User: The target is the ribonuclease P protein component from Candidatus Staskawiczbacteria.

Target sequence: MLPKINRLTKKKDFDAVFKRGETIKNDFLVCKSMGNHLPEGRFGFIVSKKVSSKATQRNKIKRRLRDAAFYELKNLKKPADVVIIALPQINKKEFLEIQAAIAKFFKKI

Starting nanobody, numbered sequentially: EVQLVESGGGLVQPGGSLRLSCTASGMISNVFSMGWYRQAPGNQRELAATIFIGDYIIYADSVKGRFTISRDKNTVYLQMNSLKPEDTAVYYCHLTTFRNAYGQPQYWGQGTQVTVSS

Backbone model:
């Protein structure tokens, strides 16, 4: 489970990442990131209704993304604010595929 | 390669409403954001509203609660309610695609006039 100190929660912090963050993507995820001046990385996750109309499915996807980000914290070399956005093709992906993609993204941050 | 066609501007009384629309032509598979900027006479162009990939939305403080942005495929809409004379401006549709080797490509519409006057 991703610790509270690693959670991006404030609107202003999300706005900053969307406005000024660097972007990495593949066919099922978009990763927006920017350096922060904190001792820890912070992560936000977005799963819109375009990915699934069912709230239960969107929450399941968010949990998988949080778990993968937690497992891959070791690959984040510097503290950053990171927003991970699911694309519809994530519905066809297994957890290990999601985890591998997040590992690659974190290494590039 | 991407062309933006706006519509919906016009003259309206204070308190009135207008709905702007903007349709992007061409093959649009790489959209990062679509939105609206506005420019009043004598002022610099400023953000009014933008909707990003994942349906994340940013509004200027001056329009929060009165304007609503939405997107359906290649068309972005701005519903403008409770219009004030201060909203008088040329409104420009704005689209960005994902960053490439040359930066982040941006595209601008021709602008549509919104005039709020009694």
């Amino acid at each position: 489970m991703l610790p509270k100190i690693n959670r991006l929660t404030k609107k202003k912090d999300f706005d900053a990442v969307f406005k000024r963050g660097e972007t990495i993507k593949n066919d099922f995820l978009v990763c927006k990131s920017m350096g922060n001046h904190l001792p820890e990385g912070r992560f936000g996750f977005i799963v819109s209704k375009k990915v699934s109309s069912k709230a239960t499915q969107r929450n399941k996807i968010k949990r998988r993304l949080r778990d993968a980000a937690f497992y891959e914290l070791k690959n984040l070399k510097k503290p950053a604010d990171v927003v991970i956005i699911a694309l519809p093709q994530i519905n066809k992906k297994e957890f290990l595929e999601i985890q591998a993609a997040i590992a690659k993204f974190f290494k590039k941050i | 390669e991407v062309q933006l066609v706006e519509s919906g501007g016009g003259l309206v009384q204070p308190g009135g409403s207008l709905r702007l629309s903007c349709t992007a032509s061409g093959m649009i598979s790489n959209v990062f954001s679509m939105g609206w900027y506005r420019q009043a006479p004598g002022n610099q162009r400023e953000l009014a509203a933008t909707i990003f990939i994942g349906d994340y939305i940013i509004y200027a403080d001056s329009v929060k609660g009165r304007f609503t942005i939405s997107r359906d495929k290649n068309t972005v809409y701005l519903q403008m309610n409770s219009l004030k004379p201060e909203d008088t401006a040329v409104y420009y549709c704005h689209l960005t695609t994902f960053r490439n080797a040359y930066g982040q490509p941006q595209y601008w519409g021709q602008g549509t006039q919104v005039t709020v006057s009694s």

All structures and binding outcomes here come from predictions of the complex, not from measurements. What do F32L, I58L, T97I and P105I do as a first step?

Reply: This variant ranks better and becomes the working design. In CDR2, Leu58 rests against target Asp15 and Lys19 as isoleucine did, while the smaller Leu32 in CDR1 loosens its contact with target Lys32. Binder positions 97 and 105 have no lasting contact before or after.

The gains appear elsewhere: binder Ile53 meets target Val30, binder Tyr102 meets target Ile24, and binder Ala101 forms a backbone-to-backbone hydrogen bond with target Lys25. The mutations may help CDR3 settle along that strand, though none can be credited alone.

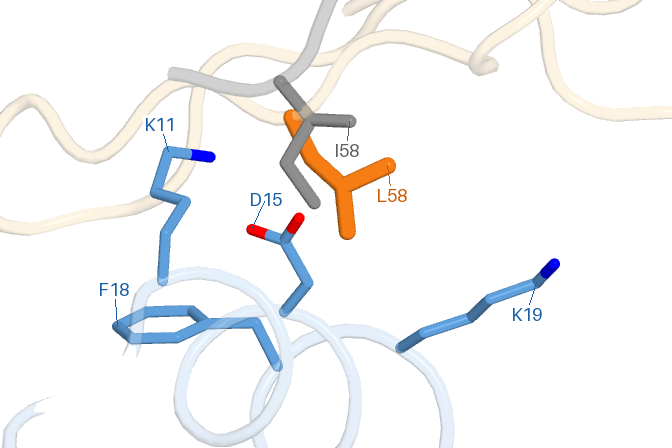
I58L with the old side chain in gray, the new one in orange, and target Lys11, Asp15, Phe18 and Lys19 in blue. Throughout, dashed lines are the polar contacts of just the one model drawn; the description keeps to bonds found in a majority of the models.

User: What about I57K, N100S and Y102D?

Reply: They rank far worse, so the working design stays. The nanobody shifts pose, and none of its new residues keeps a steady contact. Its position 57 loses a backbone hydrogen bond to target Lys11, and position 102 leaves target Ile24 and Lys108. Small, charged aspartate is probably a poor substitute for a ring lying against isoleucine.

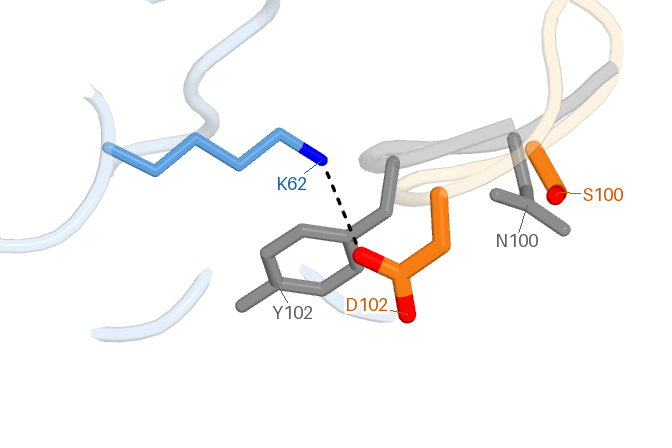
Y102D and N100S in an overlay of the designs, with target Lys62.

User: How does the step with F52E, N100D and Y102W fare?

Reply: It is predicted to bind far worse. Binder Phe52 lies against target Phe18, whereas Glu52 forms a salt bridge with target Lys50 in a different pose. Binder Trp102 only grazes target Lys62 and Arg66. The new charge pair apparently cannot make up for the lost aromatic packing.

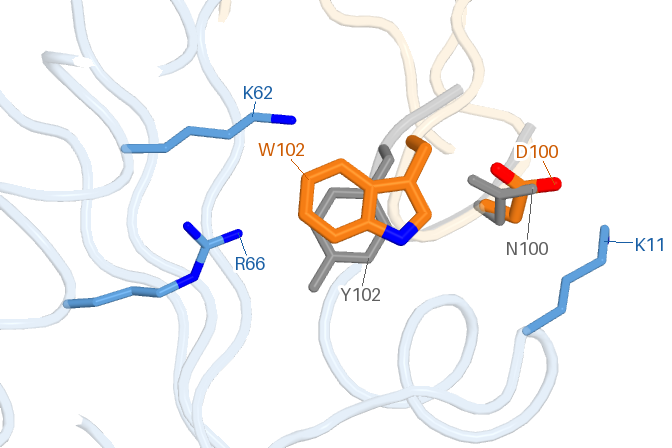
Y102W and N100D in an overlay, with target Lys11, Lys62 and Arg66.

User: And Y56R, L58K and Y102D?

Reply: That combination ranks far worse. Binder Tyr56 fits against target Phe14, Phe18 and Ile46 while hydrogen bonding to Lys11 and Asp15. In the altered pose, binder Arg56 lies by target Asp27 and Leu87, and binder Lys58 by target Pro88. Arginine can donate hydrogen bonds, but probably suits tyrosine's hydrophobic surroundings poorly.

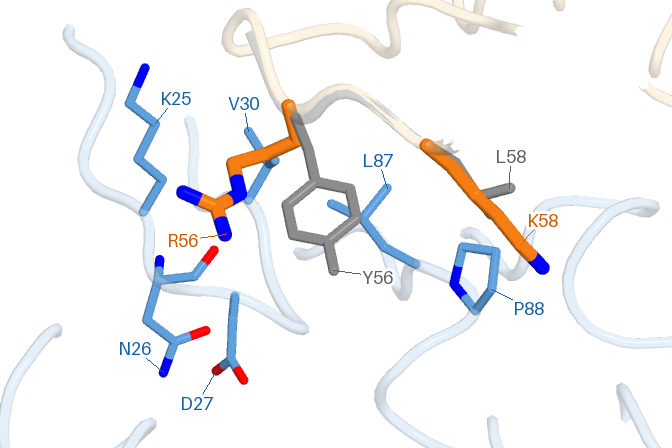
Y56R and L58K in an overlay, with target Asn26, Asp27, Leu87 and Pro88.

User: What happens with I53F, G54S and F98V?

Reply: Predicted binding is far worse, and the nanobody cannot be placed reliably. In the working design, Ile53 touches target Val30 and Leu87, and binder Phe98 covers target Thr23, Lys25 and Val30. Enlarging the CDR2 residues while shrinking the CDR3 ring may spoil the fit around the target's Val30.

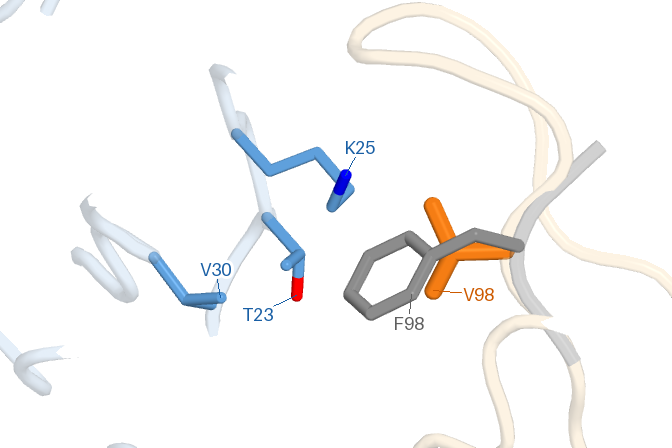
F98V superimposed on the working design's pose, with target Thr23, Lys25 and Val30.

User: How do I53T, A101W and Q104T compare?

Reply: They rank far worse, with no dependable pose to interpret. Threonine brings a polar hydroxyl to a binder position facing target Val30 and Leu87, both hydrophobic. Binder Ala101 bonds to target Lys25 through its backbone, and a bulky tryptophan might hinder that close approach.

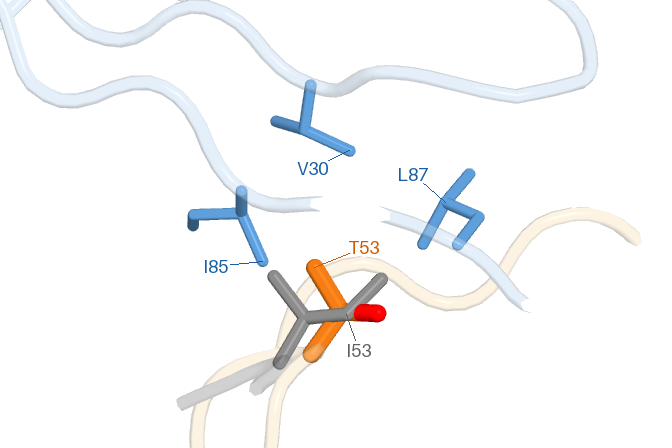
I53T beside target Val30, Ile85 and Leu87.

User: What comes of A101D, Y102D and Q104Y?

Reply: The variant ranks worse and is set aside. Binder Asp101 loses the backbone bond to target Lys25, and binder Asp102 merely brushes that lysine instead of reaching Ile24 and Lys108. Binder Leu58 also slips off target Lys19. Nearby lysines seem insufficient to make acidic residues useful in this part of CDR3.

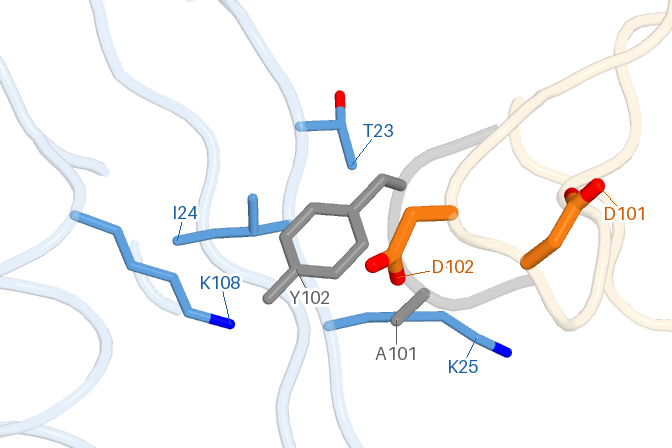
Y102D and A101D with target Thr23, Ile24, Lys25 and Lys108.

User: Suppose the mutations are F52S, G54N, Y56W and L58R.

Reply: Then the design is predicted to bind far worse, and its placement is uncertain. Binder Ser52 lacks the ring that met target Phe18, and binder Trp56 is larger than tyrosine and has no hydroxyl. Binder Arg58 would also put positive charge near target Lys19. Any of these could contribute.

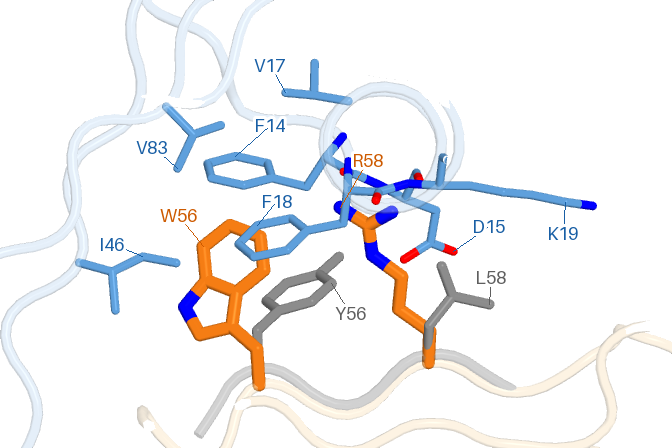
Y56W and L58R superimposed on the working design's pose, with target Phe14, Asp15, Phe18, Lys19 and Ile46.

User: What do L32F, F98T and N100G do?

Reply: Together they rank far worse. Binder Phe32 regains its packing against target Lys32, but binder Thr98 holds only target Lys25, giving up Thr23 and Val30. Binder Ile53 loses that valine too. Threonine is probably too short to span the surface that phenylalanine covers, and glycine may make CDR3 floppier.

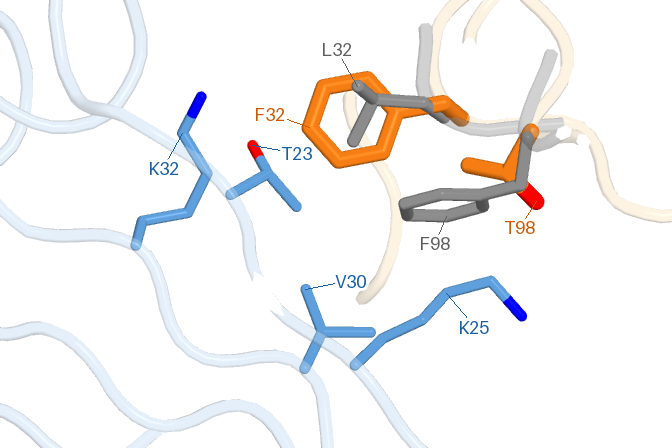
F98T and L32F with target Thr23, Lys25, Val30 and Lys32.

User: How about F52P, G54L, N100S and Y102R?

Reply: This step ranks far worse and yields no trustworthy pose. It removes the binder rings that meet target Phe18 and Ile24. Binder Gly54 also sits just within reach of target Ile46, Ser48 and Ile85, where leucine may not fit, and proline could distort CDR2.

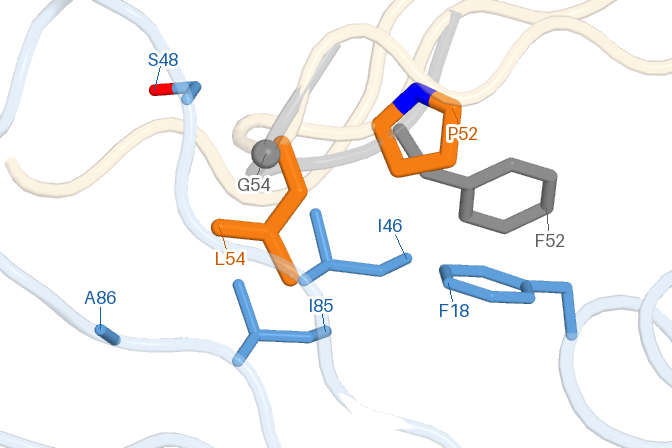
G54L and F52P superimposed on the working design's pose, with target Phe18, Ile46, Ser48 and Ile85.

User: What is the result of I57L, L58F and Y102T?

Reply: The variant is predicted to bind better, and these mutations join the working design. Binder Leu57 keeps the backbone hydrogen bond to target Lys11. Binder Phe58 stays against target Asp15 and Lys19, plausibly offering the helix a broader face. Nearby, binder Phe52 gains packing against target Lys19, and binder Asp55 against target Ser48.

In CDR3, Thr102 still meets target Ile24 but no longer reaches target Lys108, so that contact appears dispensable. Which mutation drives the improvement is unresolved.

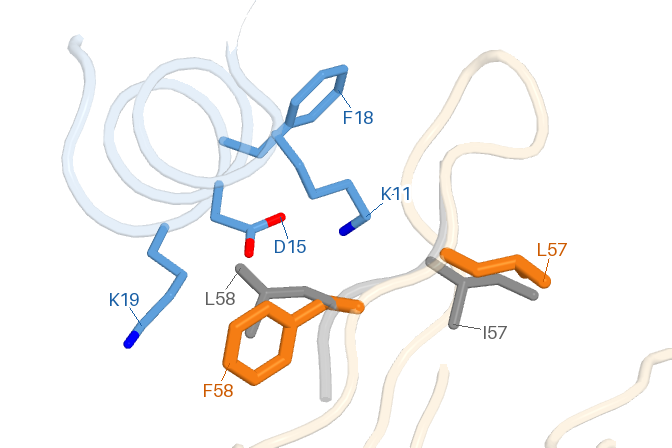
L58F and I57L with target Lys11, Asp15, Phe18 and Lys19.

User: From there, what about F52Y, L57W and F98E?

Reply: They rank far worse. Binder Glu98 forms a salt bridge with target Lys25 but leaves Thr23 and Val30, and CDR3 loses both its backbone bond to that lysine and its packing against target Ile24. CDR2 changes less: Trp57 keeps its backbone bond, and Tyr52 retains target Phe18, though not Lys19. This suggests that a close fit along the strand is worth more than a charge pair.

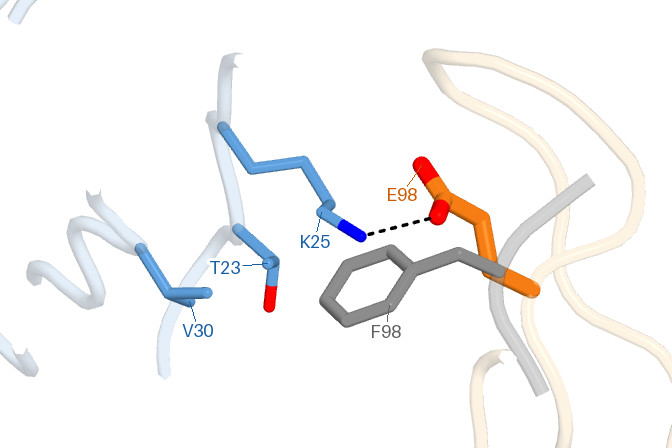
F98E beside target Thr23, Lys25 and Val30.

User: Where do I53V, D55F and Y56T leave the design?

Reply: It is predicted to bind far worse. The pose changes, with binder Val53 against target Phe18 and Ile85, and binder Thr56 against target Leu87. The salt bridge from binder Asp55 to target Lys50 is gone. Threonine has a hydroxyl, but presumably lacks tyrosine's reach toward target Lys11 and Asp15.

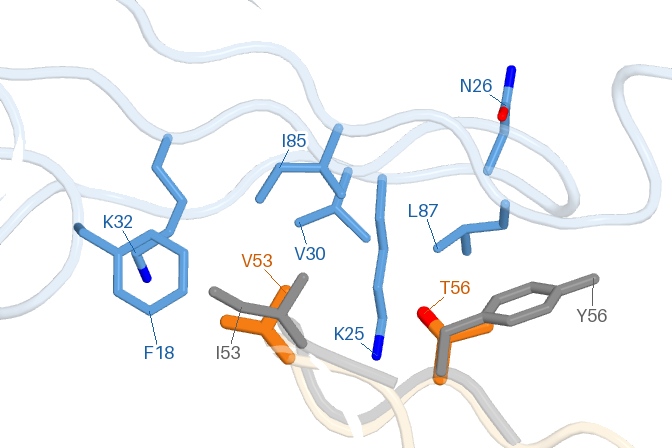
Y56T and I53V in an overlay, with target Phe18, Val30, Ile85 and Leu87.

User: And G54V, Y56I and L57F?

Reply: These rank far worse, with no convincing arrangement of the complex. Isoleucine is hydrophobic, but cannot supply the side-chain hydrogen bonds of binder Tyr56. Branched valine at binder position 54 may also crowd the target or resist a backbone shape that glycine allows.

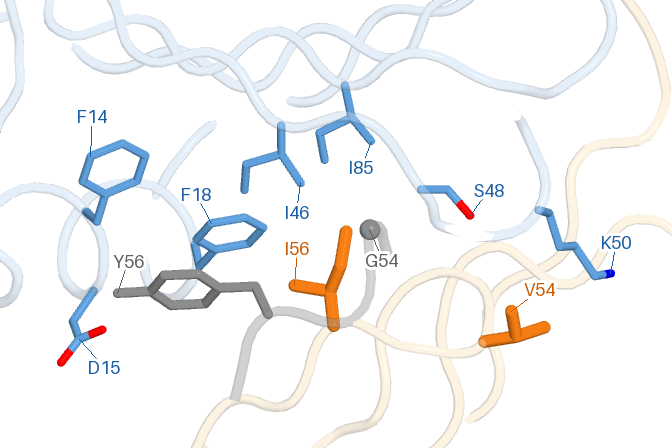
Y56I and G54V with target Phe14, Asp15, Phe18, Ile46 and Ser48.

User: What follows from D55F, F58Y and A101Y?

Reply: Predicted binding is far worse, and the pose is too uncertain to read new contacts from. Binder Phe55 cannot pair with the charge of target Lys50. The added hydroxyl at binder position 58, or the large ring where binder Ala101 approaches target Lys25, could also interfere.

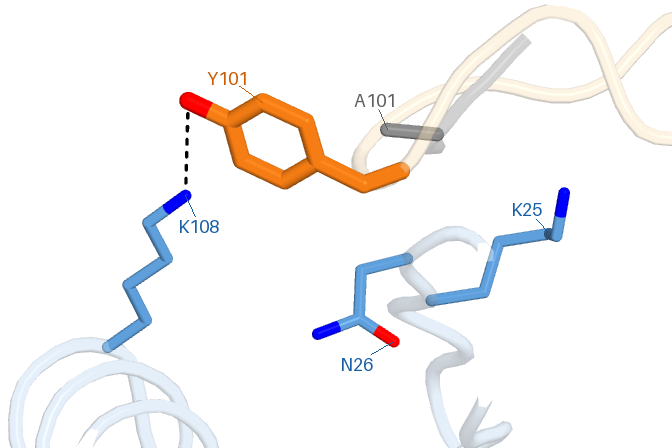
A101Y with target Lys25, Asn26 and Lys108.

User: How does the step with I53G, G54S and D55G turn out?

Reply: It ranks far worse, and no clear binding position emerges. The glycines strip away the side chains that meet target Leu87 and Lys50. They probably also loosen the turn that presents binder Tyr56 to the target.

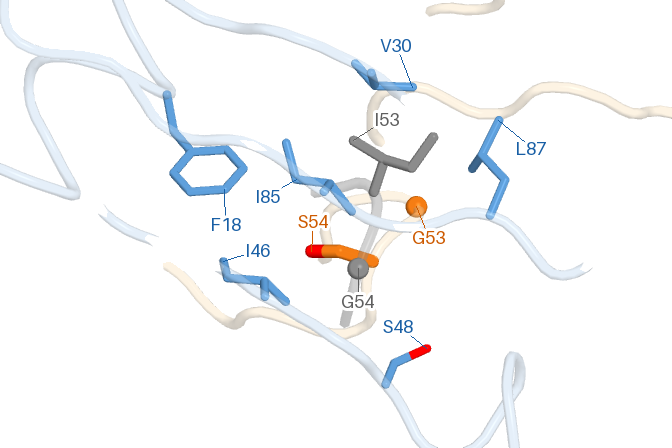
G54S and I53G superimposed on the working design's pose, with target Ile46, Ser48, Ile85 and Leu87.

User: What about D55R, L57N and Q104L?

Reply: The variant is predicted to bind far worse and has no reliable pose. Reversing the charge at binder position 55 would turn attraction to target Lys50 into repulsion. That is a plausible cause, since binder Leu57 bonds through its backbone and binder Gln104 only skims target Thr23, but the mutations are not separated.

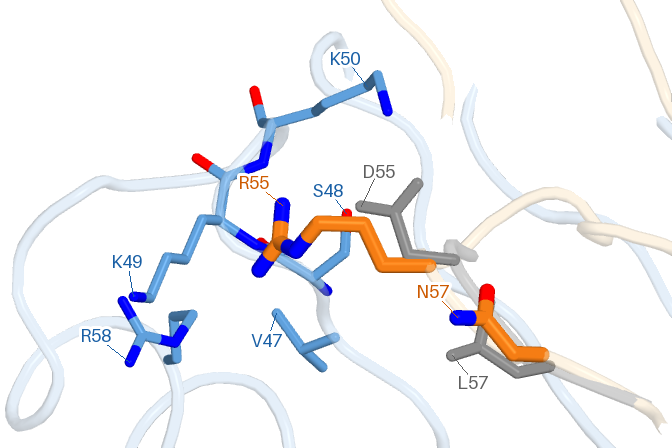
D55R and L57N superimposed on the working design's pose, with target Ser48, Lys49, Lys50 and Arg58.

User: How do F58Y, F98R and A101Y fare?

Reply: They rank far worse, leaving the working design unchanged. The nanobody moves to another surface, where its Tyr58 meets target Leu96, its Arg98 bonds to the backbone of target Phe70 and Tyr71, and its Tyr101 lies against target Glu40 and Leu73. Arginine may be unwelcome at the original site beside target Lys25.

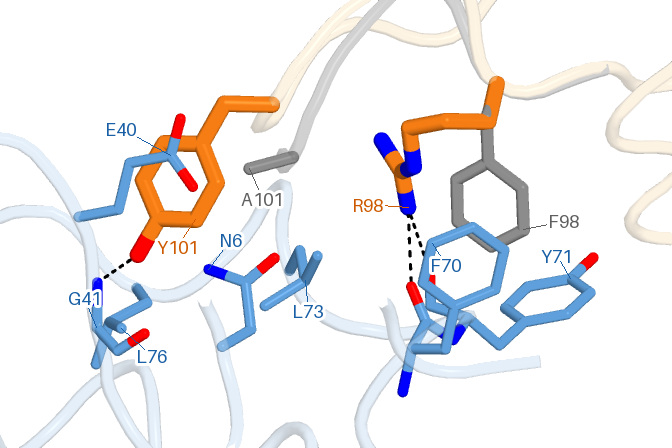
F98R and A101Y in an overlay, with target Glu40, Gly41, Phe70, Tyr71 and Leu73.

User: Which design is best overall, and what does this target want from a binder?

Reply: The best is the working design carrying F32L, I57L, I58F, T97I, Y102T and P105I. It ranks far better than the start, and its interface is predicted with confidence.

Final sequence: EVQLVESGGGLVQPGGSLRLSCTASGMISNVLSMGWYRQAPGNQRELAATIFIGDYLFYADSVKGRFTISRDKNTVYLQMNSLKPEDTAVYYCHLTIFRNATGQIQYWGQGTQVTVSS

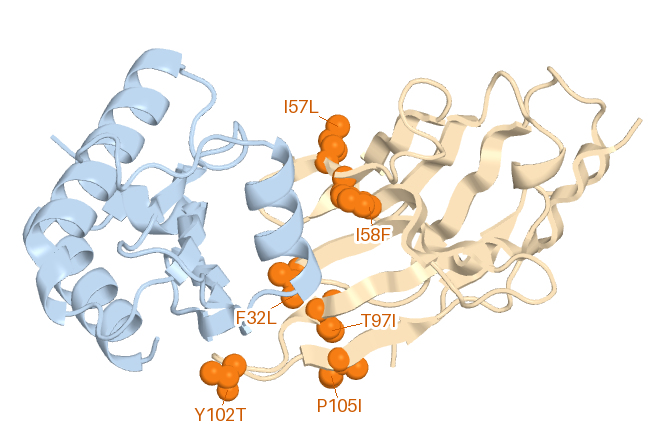
The whole final complex, with the target in pale blue, the binder in pale orange and side chains that differ from the start as orange spheres.

The predictions favor an aromatic CDR2 against the target's helix. Binder Tyr56 combines packing against target Phe14, Phe18 and Ile46 with hydrogen bonds to Lys11 and Asp15. Binder Phe52 and Phe58 together cover target Asp15, Phe18 and Lys19, with framework Leu47 also touching that lysine. Within the loop, the preference is for hydrophobic Ile53 against target Leu87, glycine at 54, acidic Asp55 opposite target Lys50, and leucine or isoleucine at 57, whose backbone bonds to target Lys11.

In CDR3, they favor Phe98 across target Thr23, Lys25 and Val30, a small Ala101 bonding to the strand's backbone, and an uncharged threonine or tyrosine at 102 against target Ile24.

They disfavor variants that enlarge binder Gly54 or Ala101, remove the charge of Asp55, replace Phe52, Ile53, Tyr56 or Phe98, or put charges at the packing positions, even when a new salt bridge forms. Because every step combines mutations, these preferences for individual positions remain inferences.